Q: How does a small helical binder grip a surface where aromatic rings and aliphatic side chains sit among charges and hydroxyl groups? The target is a DUF1893 domain-containing protein, and the binder has 70 residues.

Target sequence: MKEELQDLIDLLHERKCSCVLRNGEIYTFERRGVEDLYALLREQSGLLLGADVADKVVGKGAAALMVLGRVRRVYADVLSEPAYGLLFQTGISVSYGRLVSAIRNRAGNGWCPVETLCRDKETAEECLPLIAGFVERLRI

Starting binder: NQREEELKRDLGVFSPRLKGYKEEIIRLSKMGNLSKKDQEAFDFAISRFKNLSGIYARNYKELQRILAAQ

Modelled complex:
Amino acid sequence: MKEELQDLIDLLHERKCSCVLRNGEIYTFERRGVEDLYALLREQSGLLLGADVADKVVGKGAAALMVLGRVRRVYADVLSEPAYGLLFQTGISVSYGRLVSAIRNRAGNGWCPVETLCRDKETAEECLPLIAGFVERLRI
Amino acid sequence: NQREEELKRDLGVFSPRLKGYKEEIIRLSKMGNLSKKDQEAFDFAISRFKNLSGIYARNYKELQRILAAQ
């Protein structure tokens, strides 16, 4: 699995990007958090369908968007336990560099806001409106 | 097979994390009156143990299914 995505993982580490997606062609994204995945799901969901993804940090919010987009395979440098649970139970192939209990904010003194918002939701569908509200607030 | 090896690897990652959460739950459950901070730590450990136990159980069940299909 990790070897099958190795070219995407190499790009992820060589370039100034947070996410590399392959679906026929390769696309890179630089925004942190869930913003780029959310935009893809809303506006270009065909790029997610059956895609291979290498991402630096995958928390529950990012995992939920990948589930809704029907991504095929995911590698994460850092994967949270809740994110693993969503990906595994929907049959998305997942690998990681490091597994953590939750994604921390950049200060390290608490959870990432999206990780907190999605904490008690059981499905990707339940997470989506919370993610949407979070992303819409950022655009203002 | 590759799926079998992935499941074994992941279970090996989960086991010490589950042990840590369980030990924290036991430690805090033996204390009398918990401070607000200790109560938050207790609730966190329970939540994480419950979530990861579910993941572990599903992962273990799939591994046993693969092994039984030999």

A: It has to cover the greasy parts while finding partners for any polar groups it takes away from water. Every structure and outcome here reflects how a prediction model sees the interface, and none is a laboratory measurement. Each variant is built on the best design so far, the incumbent, and compared with it.

Q: Does R17M, in the binder's first helix, strengthen or weaken the complex?

A: It is predicted to weaken it greatly. R17 forms a salt bridge with target E81, hydrogen-bonds to the backbone of target L99, and rests against L99 and V100. Methionine offers neither the charge nor the hydrogen-bond donors, which may be why the binder can no longer be placed reliably.

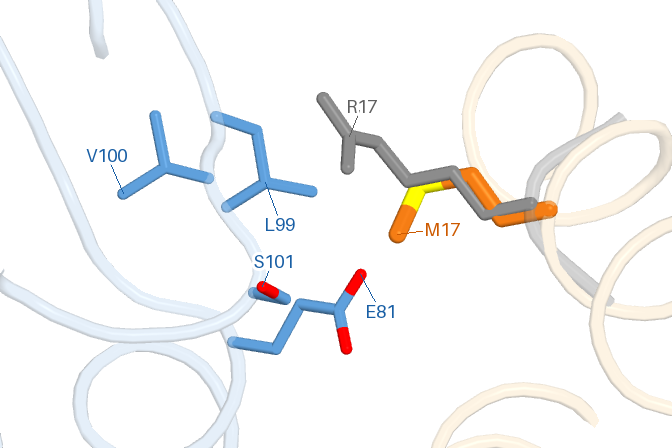
R17M overlaid on the earlier pose, with the old side chain gray, the new one orange, and target E81, L99, V100 and S101 blue. Throughout, dashed lines are the polar contacts of just the one model drawn; the text goes by what most predictions agree on, which may be fewer bonds.

Q: Is the V13W variant expected to keep, gain or lose binding?

A: It is likely to lose a great deal. V13, a helical turn from R17, lies against target L99. With tryptophan, no dependable binding arrangement emerges, suggesting that the double ring is too large for this spot.

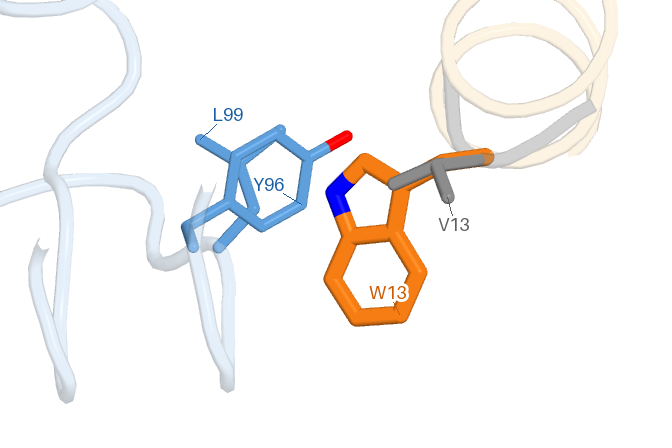
V13W overlaid on the earlier pose, beside target Y96 and L99.

Q: What does E6Q do to affinity?

A: It raises predicted affinity, and this variant becomes the incumbent. E6, early in the first helix, touches target M1, whereas Q6 hydrogen-bonds to the backbone of target V94, in a strand. An amide can donate a hydrogen bond where a carboxylate cannot, which plausibly explains the gain.

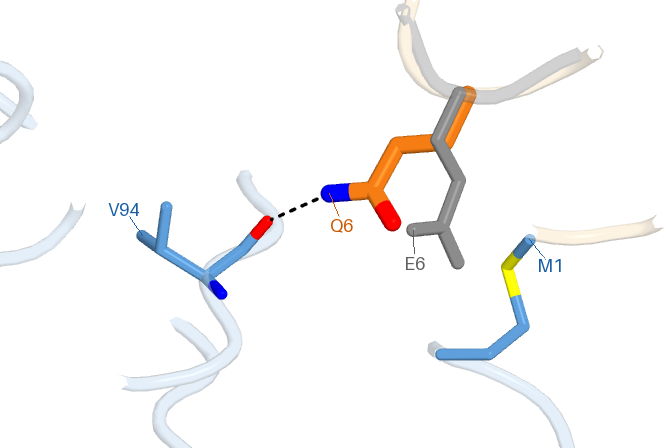
E6Q with target M1 and V94.

Q: Does R9H damage the interface?

A: No, predicted binding holds about level, so the incumbent stays. R9, in the first helix, has no consistent target partner, and histidine only grazes target Y96.

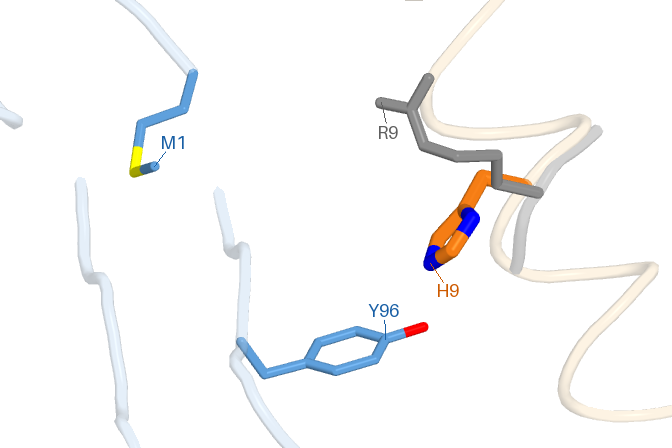
R9H with target M1 and Y96.

Q: Does N59W, in the second helix, make the complex stronger or weaker?

A: Much weaker, by prediction. N59 hydrogen-bonds to target Y84 and leans on target F88. Tryptophan leaves the binder without a credible docking position, perhaps because it crowds those two rings.

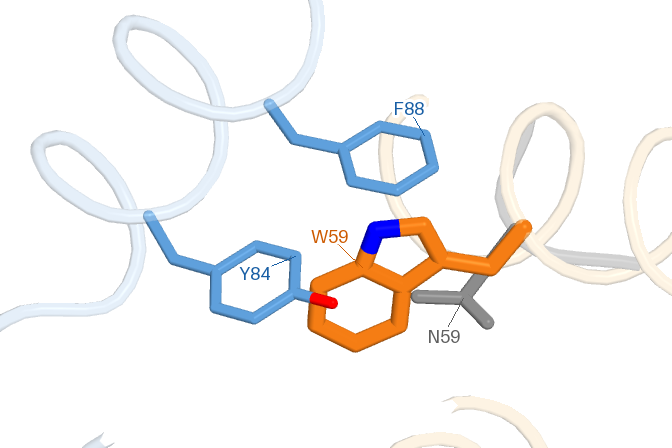
N59W overlaid on the earlier pose, beside target Y84 and F88.

Q: Should D10H keep, gain or lose binding?

A: A heavy loss is expected. D10, in the first helix, nestles against target Y84 and Y96 and hydrogen-bonds to both. Its compact carboxylate suits a pair of tyrosine hydroxyls. Histidine probably cannot reproduce that geometry, and the binder's placement becomes uncertain.

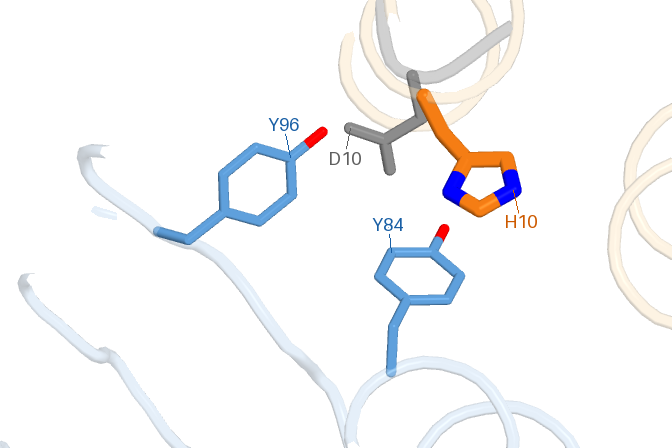
D10H overlaid on the earlier pose, beside target Y84 and Y96.

Q: How does R17W affect affinity?

A: It lowers predicted affinity sharply. As with methionine, no trustworthy complex forms in the model. Bulk apparently cannot replace arginine's salt bridge to target E81 and its reach to the target backbone at L99.

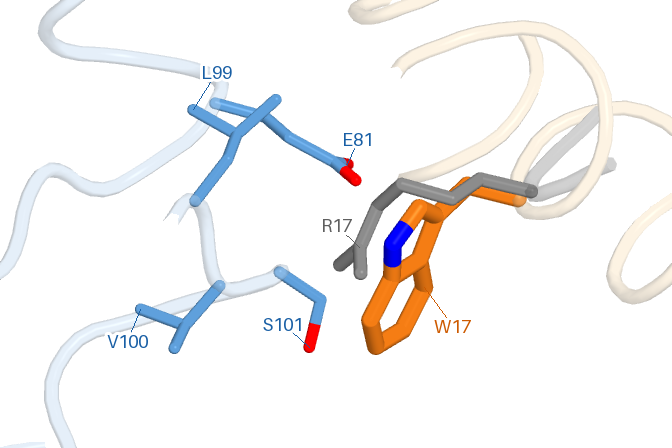
R17W overlaid on the earlier pose, beside target E81, L99, V100 and S101.

Q: Does N59V harm the interface?

A: No, predicted binding benefits greatly, and N59V joins E6Q in the incumbent. Valine gives up asparagine's hydrogen bond to target Y84 but sits against both Y84 and F88, while binder E62 also comes to touch F88. Given the tryptophan result, this aromatic patch seems to prefer a nonpolar side chain that is also small.

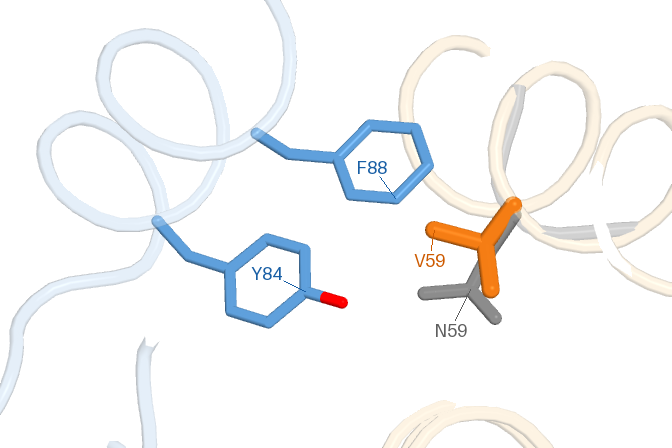
N59V with target Y84 and F88.

Q: Does the neighboring mutation R58Y strengthen or weaken the complex?

A: It weakens the modelled complex. R58 lies along target F88, and tyrosine keeps that contact while adding target Q89. The contacts alone do not explain the decline.

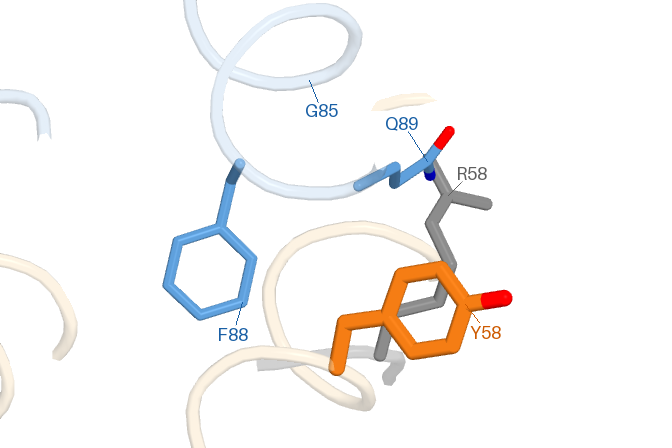
R58Y with target G85, F88 and Q89.

Q: Is L7R expected to keep, gain or lose binding?

A: It is expected to lose a lot. L7, in the first helix, meets target F88. Arginine still reaches that ring, but the distant contact between binder F44 and target S101 disappears. A charge may be poorly accommodated here, disturbing how the binder sits.

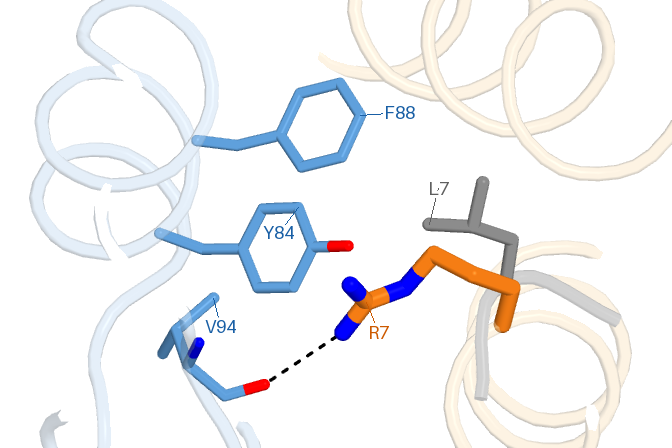
L7R with target Y84, F88 and V94.

Q: What does F14M do to affinity?

A: Computed affinity falls steeply. From the first helix, F14 spans target Y84 and L99, whereas methionine reaches only Y84. Binder R17 also stops packing against L99, and binder F44 and R48 lose touch with target S101. The rigid ring probably braces the surrounding interface in a way that a flexible chain cannot.

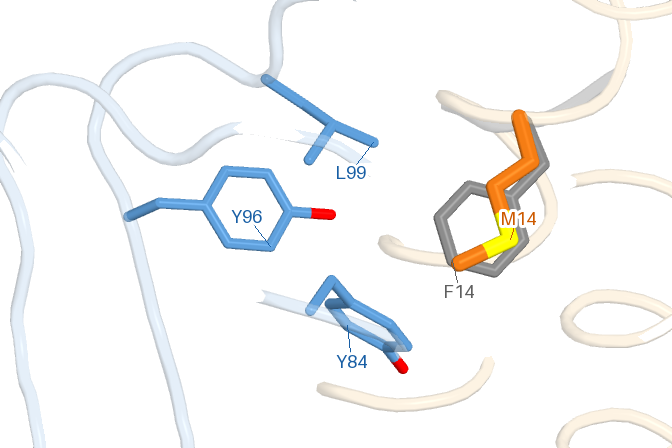
F14M with target Y84, Y96 and L99.

Q: Does N51I damage the interface?

A: Yes, predicted binding suffers. N51, in the second helix, only brushes target E81 and P82, and isoleucine makes no lasting contact. A polar group may suit the glutamate's surroundings better, but such faint contacts offer little explanation.

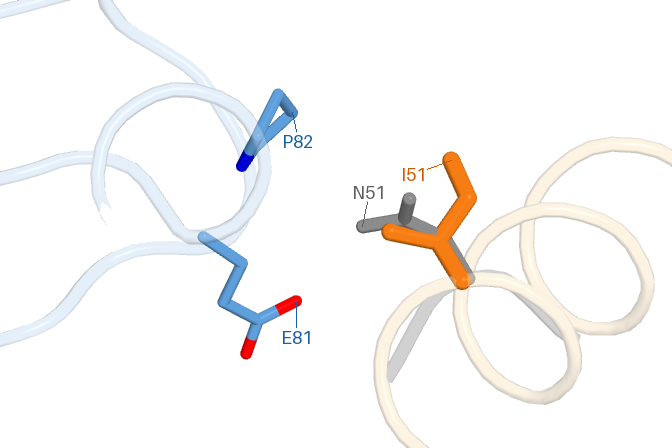
N51I with target E81 and P82.

Q: Does K37E strengthen or weaken the complex?

A: Neither, to any meaningful degree in the prediction, and the incumbent stays. This second-helix position has no steady hold on the target with either residue, which presumably makes the charge reversal tolerable.

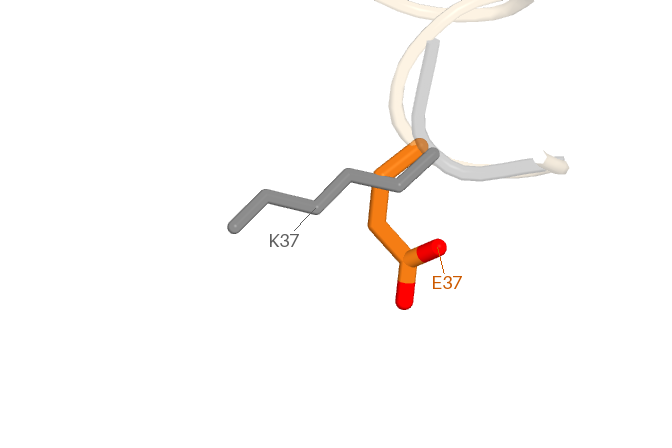
K37E, with no target residue near enough to be drawn.

Q: Should L7V keep, gain or lose binding?

A: It is predicted to lose binding. Valine drops leucine's contact with target F88, and binder V13 parts from target Y96. Together with L7R, this suggests that the position needs both nonpolar character and enough length.

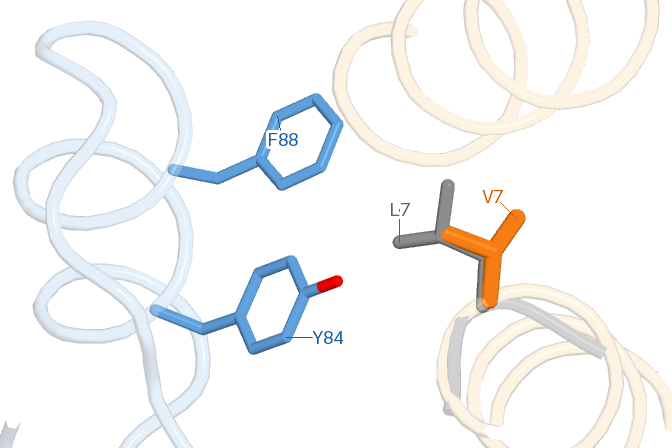
L7V with target Y84 and F88.

Q: What happens to affinity with D10Y?

A: Predicted affinity drops a long way, and the binder finds no convincing position. Like histidine, tyrosine puts a ring where aspartate bridges target Y84 and Y96, and its hydroxyl seems a poor substitute for the carboxylate.

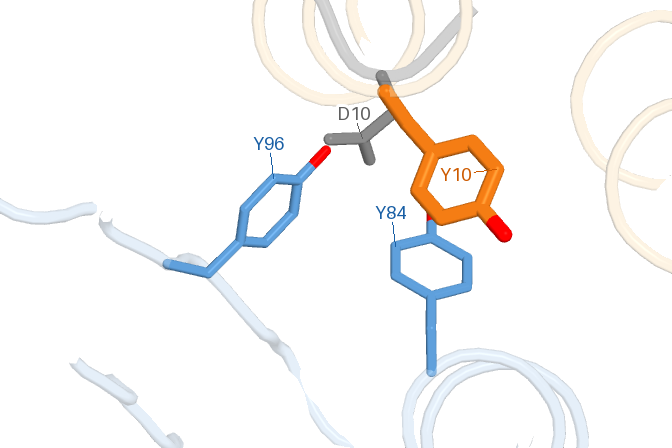
D10Y overlaid on the earlier pose, beside target Y84 and Y96.

Q: Does R48S, in the second helix, harm the interface?

A: No, it is predicted to benefit binding, and the incumbent takes on R48S. R48 rests against target S101, in a loop, whereas serine hydrogen-bonds to target R119. Binder R17 and Y21 gain hydrogen bonds to S101, and binder F44 now contacts R119. Removing a long, positive side chain may both free S101 and let the target's arginine approach.

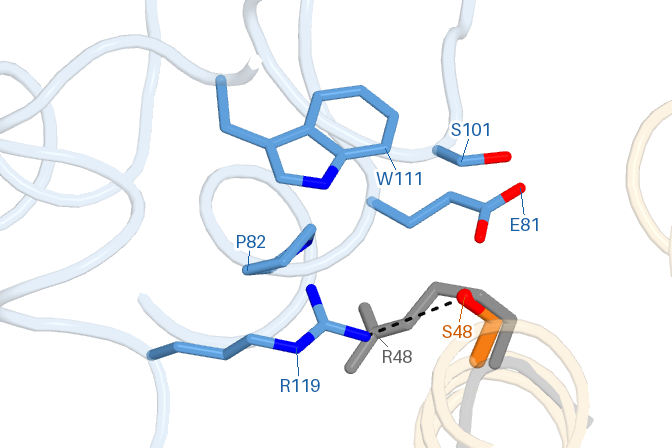
R48S with target E81, P82, S101, W111 and R119.

Q: With S48 in place, does D10Y strengthen or weaken the complex?

A: It greatly weakens the predicted complex. This time the binder shifts, and Y10 lies against target Y84, G85 and F88 without aspartate's hydrogen bonds. Binder L7, F14 and I55 gain contacts with target F88, E81 and Q89, respectively. However, binder V13 leaves target L99, and R17 loses target V100 and S101. The new packing apparently cannot make up for what is displaced.

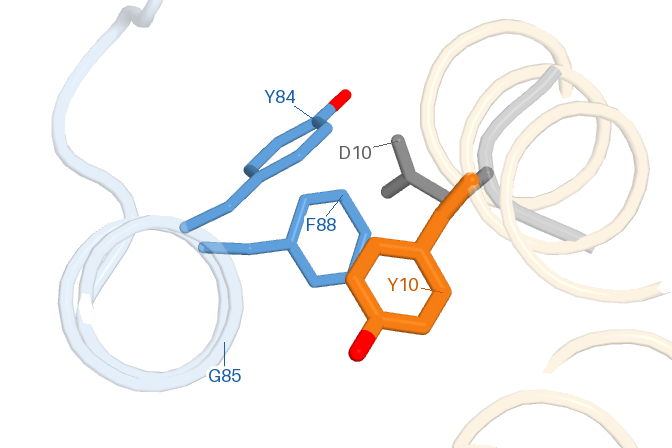
D10Y with target Y84, G85 and F88, the old binder overlaid on the new pose.

Q: Which design is best overall?

A: The one carrying E6Q, R48S and N59V. It ranks far above the start, and its interface is predicted with confidence.

Final binder: NQREEQLKRDLGVFSPRLKGYKEEIIRLSKMGNLSKKDQEAFDFAISSFKNLSGIYARVYKELQRILAAQ

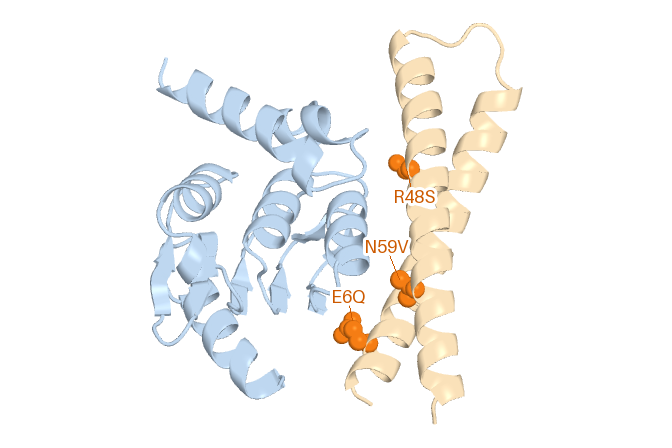
The final complex, with the target pale blue, the binder pale orange, and side chains that differ from the start as orange spheres.

Q: What does this target want from a binder?

A: On the binder's first helix, the predictions favor aspartate at 10 to bridge target Y84 and Y96, a compact nonpolar residue at 13 against target L99, and phenylalanine at 14 across Y84 and L99. Binder R17 and Y21 supply polar partners for target E81 and S101, although no variant probes Y21. Glutamine at 6 and leucine at 7 are also preferred, though neither shows a steady contact in the final model.

On the second helix, they favor a small polar residue at 48 facing target R119 and a small nonpolar one at 59 against target Y84 and F88, with N51 and R58 retained. Binder F44, L52 and I55 add nonpolar packing, with no alternatives examined.

The predictions argue against rings at 10, tryptophan at 13 or 59, a flexible replacement for F14, arginine or a shorter side chain at 7, and trading the charge of R17 for hydrophobic bulk.